# Designing a minibinder against diguanylate cyclase

The target is a bacterial diguanylate cyclase.

Target sequence: MFEFWNAIKKQRFEEEVKKIEDEISRSKRFNYSFGVFVVDISHTTPKGISNLMPGKTISFHLMRKYIRGYDKLFGPFFRRYYIILPQSDRNAVNAVKQRIYKLAEEYNWGDLSIGEAVYDEDGKSALALLDTAISRLSS

Starting binder: SFEELKKKYSSEDINEAADVAYDELNRVKEEKGLPDAGDDVSKYSKEERIEAYERAKAILESKGFRGAADVVDYLLKEAEQ

A model of the two together, with the target as the first chain:
Amino acid sequence: MFEFWNAIKKQRFEEEVKKIEDEISRSKRFNYSFGVFVVDISHTTPKGISNLMPGKTISFHLMRKYIRGYDKLFGPFFRRYYIILPQSDRNAVNAVKQRIYKLAEEYNWGDLSIGEAVYDEDGKSALALLDTAISRLSS
Amino acid sequence: SFEELKKKYSSEDINEAADVAYDELNRVKEEKGLPDAGDDVSKYSKEERIEAYERAKAILESKGFRGAADVVDYLLKEAEQ
Repeated sequence: MFEFWNAIKKQRFEEEVKKIEDEISRSKRFNYSFGVFVVDISHTTPKGISNLMPGKTISFHLMRKYIRGYDKLFGPFFRRYYIILPQSDRNAVNAVKQRIYKLAEEYNWGDLSIGEAVYDEDGKSALALLDTAISRLSS
Repeated sequence: SFEELKKKYSSEDINEAADVAYDELNRVKEEKGLPDAGDDVSKYSKEERIEAYERAKAILESKGFRGAADVVDYLLKEAEQ
């Protein structure tokens, strides 16, 4: 049976929900918006042996470099990273999305997909924000 | 069991094992030109899981991640049953 994988999947999902709930609480208290990214790296590129190597640490480091020090980066989990962008409106979220796509192009990562959501325009709960971001991955 | 693993190994070891094993599962499908299984590991055959876990264990051992390699070895032994 697949007890290990089911437990890991549940644990990581709960951790992500909790982190977003914490940011919702802060955003309500201080009356600001924030962004959530789901970054899917599932697709390998035929060109990218470097994308097929155990380079999660490398991709994590590179993504960390291109986001602000206050931004929170989690993962990878089942080939997905999760990013929380505190104190970010729609324009700021879109700018970061474009920078990550530029990073992916620069390092030839292949088919990177990003889904975004902005509190509270795209939802007022962690689940609503995650559902919205996930729904936008194919875009 | 997963609870037994948590008593023996750090969360870092378990997470690193899961991450590397999952990557190798997807690599095995990719090498055959097959669609990936997403987050559903039950869609990998016994043979695919064994091959992936053997690769993941070797990778972790080569990097000196002994605890994580032991967790993958648990997965490998479970798959071989």

Every structure here, and every gain, loss or tie in binding, is computed rather than measured.

## Around the target's N-terminal aromatics

Do F2L and N15Q make the starting binder, our first reference, bind better? No, predicted binding stays about the same. In binder helix 1, leucine covers target F4, A7 and I8 as phenylalanine did, suggesting that a ring is optional. In helix 2, Q15 turns a glancing contact with target R12 into a hydrogen bond. Neither mutation is kept.

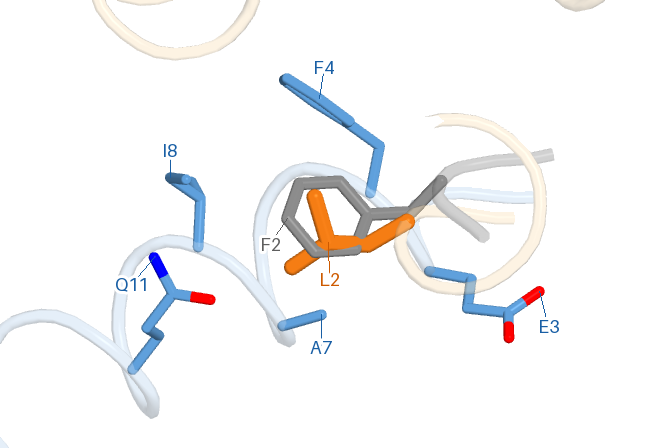
F2L beside target E3, F4, A7, I8 and Q11, with the old side chain gray, the new one orange and target residues blue. In every panel, a dashed line is a polar contact in that particular model; the text goes by what most predictions agree on, which may be fewer bonds.

Is binding better after A21Y, Y22V and V71M, or not? It is predicted to be worse, so the reference stays. Binder Y21 and M71 still meet target W5 and F4, respectively, but V22 only grazes target F78 and R79, where tyrosine lay against both and W5. The binder also shifts. Losing that broad ring is a plausible cause, though it is not tested alone.

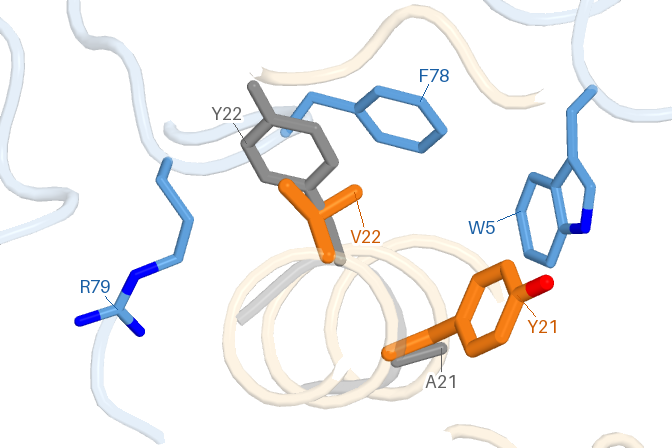
Y22V and A21Y near target W5, F78 and R79, with the old binder laid onto the new pose.

True or false: N26Y, V41Y and S42G would favor binding. False; modelled binding is essentially unaffected, and the reference stands. Binder Y26 leans on target R79. In the binder's loop, Y41 touches target F2 and W5 as valine did, while G42, lacking a side chain, nearly lets go of that F2. Gains and losses may cancel.

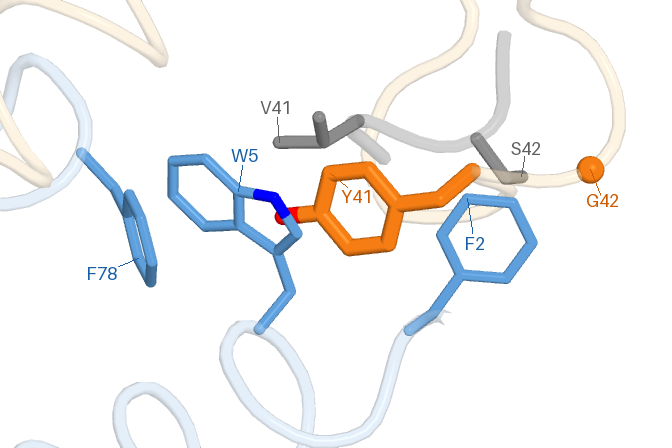
V41Y and S42G with target F2, W5 and F78.

What is the binding outcome of L5R? No meaningful shift is predicted, and it is not kept. This helix 1 position still rests against target F4, perhaps because arginine's hydrocarbon stem can stand in for leucine.

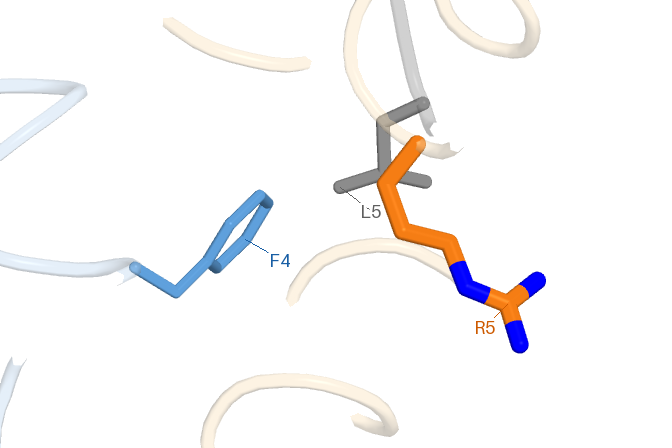
L5R next to target F4.

## The target's F77 loop and first helix

Do N15Y, D19M and D23E compromise binding? They don't; they are predicted to strengthen it, and this variant becomes the reference. Along helix 2, Y15 reaches target P54 and F77 and hydrogen-bonds to the P76 backbone, where asparagine only brushed the target's first helix. M19 trades a salt bridge with target K56 for contact with F77 and F78. E23 keeps the bridge to target R79, joined by binder E30 as the pose shifts. Covering the aromatic loop with nonpolar surface probably helps, but no single mutation can be credited.

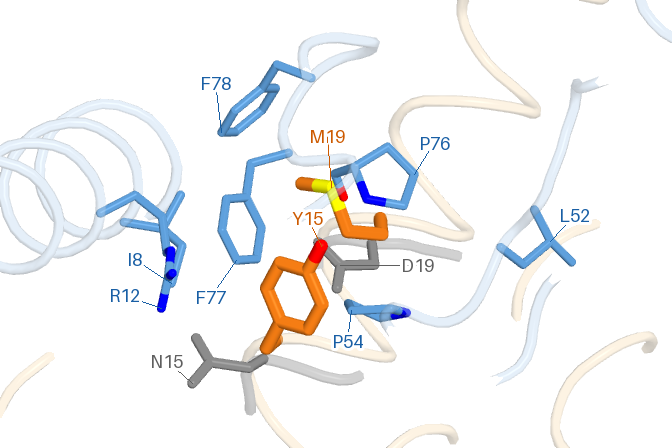
N15Y and D19M among target I8, R12, L52, P54, P76, F77 and F78.

Do A18F, V20T and Y74L make the binder bind better? No, computed binding holds about level, and the reference stays. Binder F18 adds target I8 to alanine's partners, F4 and W5, while T20 skims target L52. However, binder positions 14, 71 and 74 lose touch with target F4, which may offset the added contact.

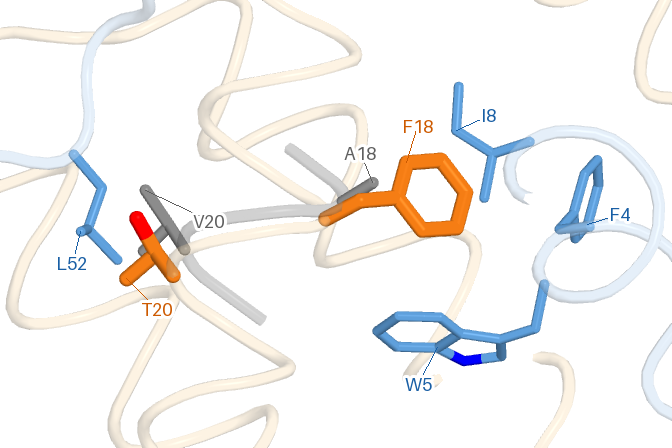
A18F and V20T with target F4, W5, I8 and L52.

Is binding better after L5F, Y53F and L75F, or not? Not better; the prediction is about unchanged, and none is kept. Without its hydroxyl, binder F53 loses the hydrogen bond to target W5. Binder F5 stays on target F4, and F75 exchanges that residue for I8 while still touching W5. The extra aromatic bulk seems to buy nothing overall.

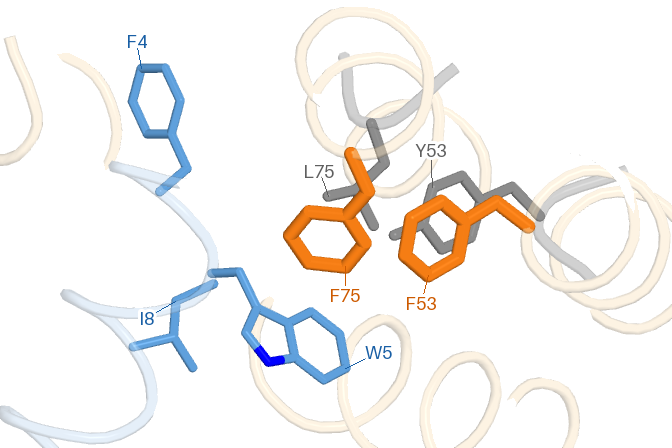
L75F and Y53F beside target F4, W5 and I8.

True or false: K63S would favor binding. False; predicted binding is much the same, so lysine stays. Neither side chain at this helix 3 position makes steady contact with the target in this design.

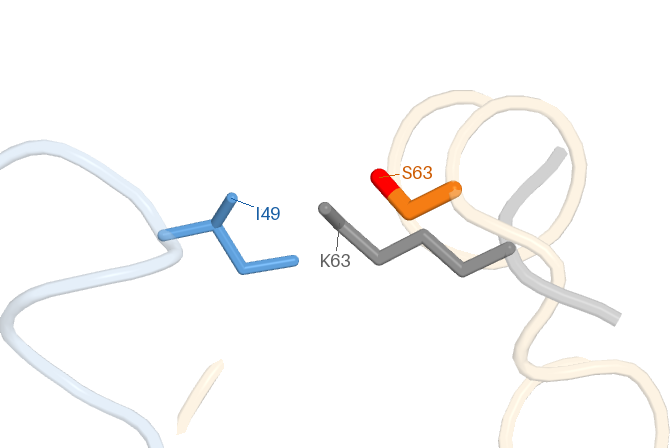
K63S shown with target I49.

What is the binding outcome of E78L? No meaningful shift is expected, and the reference stands. In helix 4, glutamate lies against target M1, whereas leucine scarcely reaches it. That contact at the chain's tip appears to matter little.

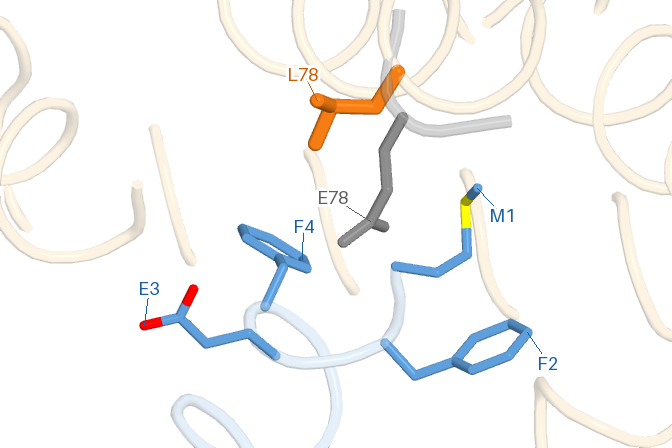
E78L near target M1, F2, E3 and F4.

Do F2H, A18M and D39E compromise binding? Yes, predicted binding falls sharply, and the variant is dropped. Binder H2 still meets target F4, A7 and I8, but puts a more polar ring on that oily patch. M18 leaves target F4 for I8, and binder V71 loses F4 too. In the loop, E39 retains target K9 and F78. Poorer burial of target F4 could explain the fall, though the mutations are not separated.

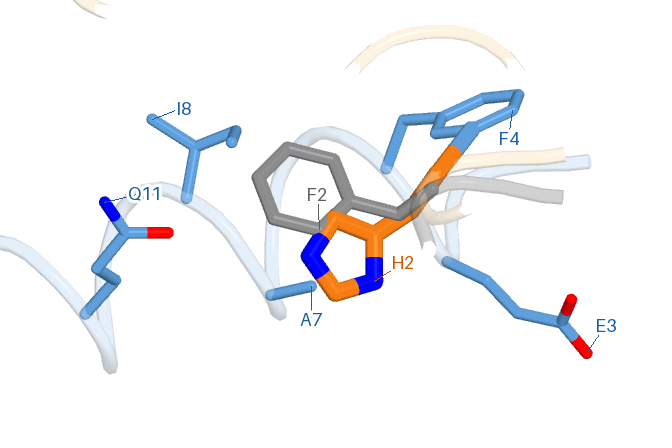
F2H with target E3, F4, A7, I8 and Q11.

## Around target R79 and I49

Does N26R make the binder bind better? Yes, predicted binding goes up, and R26 joins the reference. Like the asparagine, this helix 2 arginine lies against target R79, but it brings two positive charges together, and binder E30 loses its salt bridge there. Although binder F2 gains target Q11, the contacts do not explain the improvement.

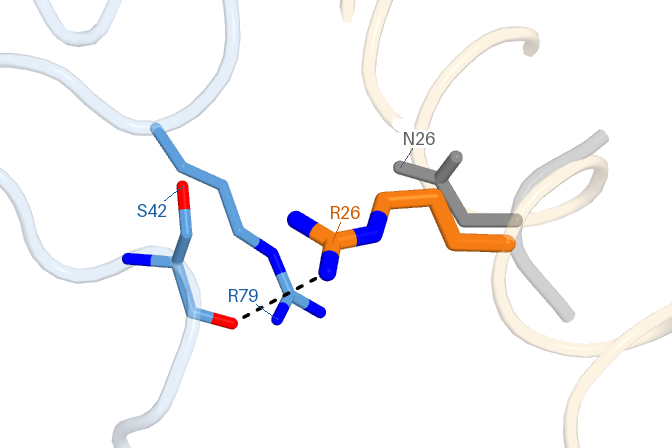
N26R with target S42 and R79.

Is binding better after R55K, K63S and D70S, or not? Better, yes, by prediction, and all three are carried forward. Binder positions 55 and 70 have no steady target contact before or after, and position 63 merely swaps a faint touch of target L52 for one of I49. K63S alone was neutral in an earlier reference, and the contacts offer no clear cause here.

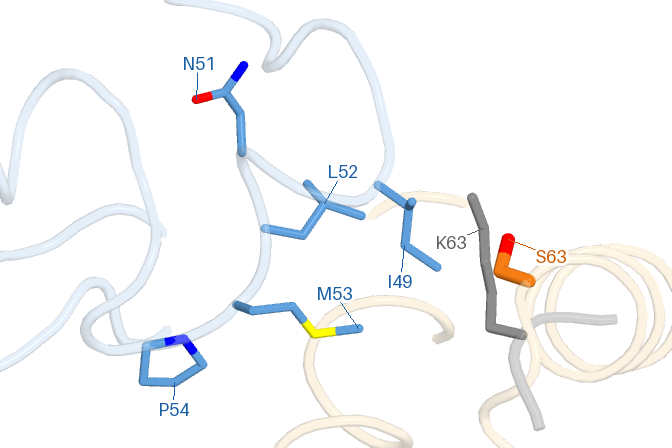
K63S near target I49, N51, L52, M53 and P54.

True or false: I59L and V72I would favor binding. True, as modelled, and this variant becomes the reference. L59 in helix 3 keeps isoleucine's contact with target I49, while position 72 in helix 4 remains off the interface. Nearby, binder Y74 gains a hydrogen bond to target E3 and contact with F4, and binder E78 meets target F2. Repacking within the binder may seat helix 4 better.

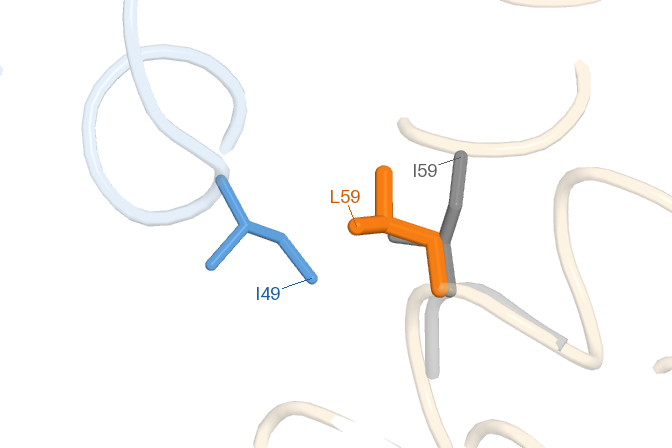
I59L beside target I49.

What is the binding outcome of E23M and L60I? A large predicted reduction, so neither is kept. Binder M23 still touches target L52 and R79 but, being uncharged, cannot form glutamate's salt bridge. Binder I60 gives up faint contacts with target I49 and M53, and binder E16 loses its bridge to target K56. The missing charge pairs are the likeliest explanation, although L60I may contribute.

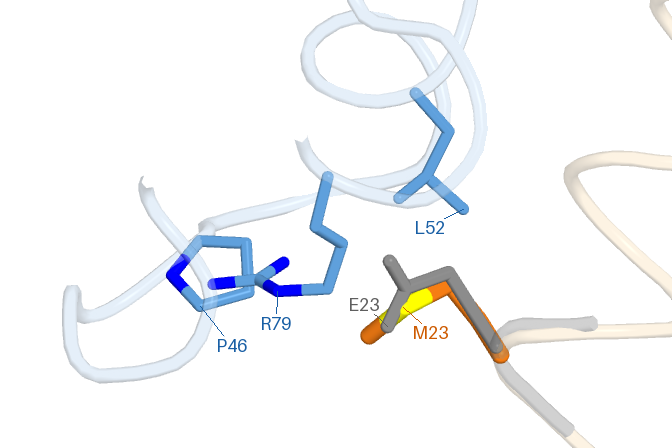
E23M with target P46, L52 and R79.

## Around target F2, F4 and W5

Do D40L, R49Q and S63V compromise binding? Yes, severely in the prediction, and the reference stays. Binder Q49 still meets target F2, V63 still meets target I49, and L40 loses only a slight touch of target K9. Elsewhere, binder F2 parts from target F4, and binder E12 loses its salt bridge to target K56. The local contacts do not account for so large a fall; removing two charges may unsettle the binder's loop.

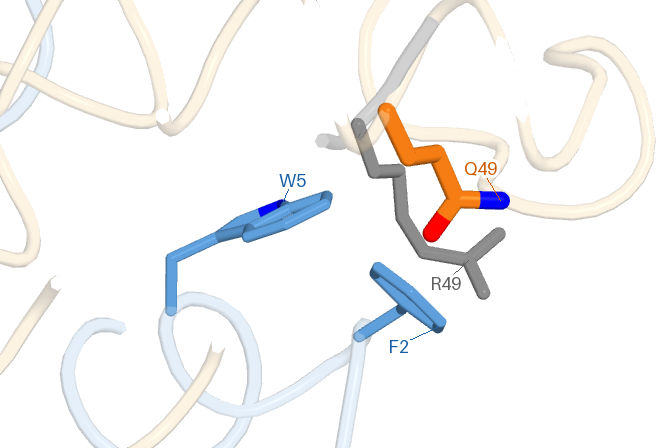
R49Q next to target F2 and W5.

Do A18Y and D40N make the binder bind better? No, it is predicted to bind far worse, and both are dropped. Binder Y18 adds target I8 and a hydrogen bond to the F4 backbone, but binder I14 and V71 lose that F4, and Y74 loses its bond to target E3. Crowding is possible, yet the similarly bulky F18 was tolerated in an earlier variant. The hydroxyl may matter, as may removing the charge of binder D40 near target K9.

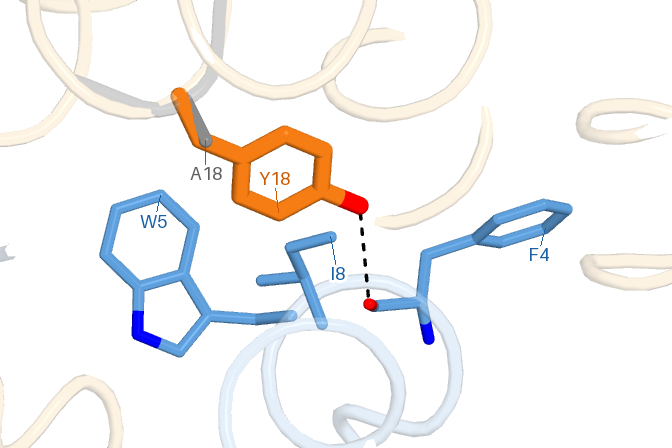
A18Y among target F4, W5 and I8.

## What this target wants from a binder

The best design carries N15Y, D19M, D23E, N26R, R55K, I59L, K63S, D70S and V72I. It is predicted to bind far better than the start, with a confidently modelled interface.

Final binder: SFEELKKKYSSEDIYEAAMVAYEELRRVKEEKGLPDAGDDVSKYSKEERIEAYEKAKALLESSGFRGAASVIDYLLKEAEQ

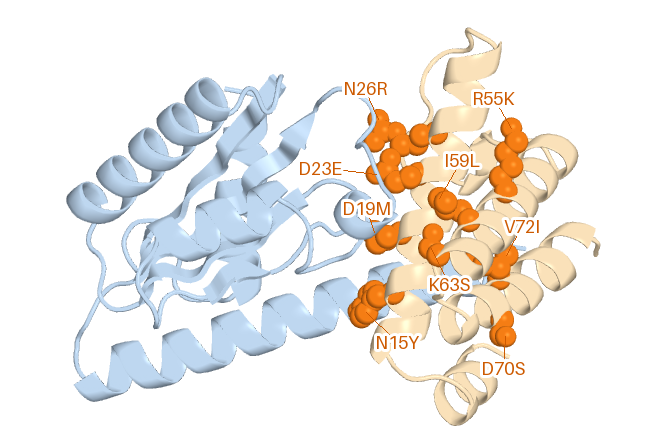
The final complex, with the target pale blue, the binder pale orange and side chains that differ from the start as orange spheres.

The predictions favor nonpolar cover for target F4 and W5. Binder F2, I14, A18, V71, Y74 and L75 surround F4, while Y22, V41 and Y53 meet W5. Extra bulk at binder positions 5, 18, 41 and 75 brings no predicted gain in the combinations tried.

Along binder helix 2, they favor tyrosines at 15 and 22 and methionine at 19 against the target's F77 and F78 patch, with an acidic residue at 23 to pair with target R79. They also favor binder R26, the K55, S63 and S70 set, and L59 with I72, for less evident reasons.

The predictions caution against a small residue at binder position 22, histidine at 2, methionine or tyrosine at 18, and removing the charges at 23, 40 or 49. Each warning comes from a variant with several mutations, so the individual causes remain inferences.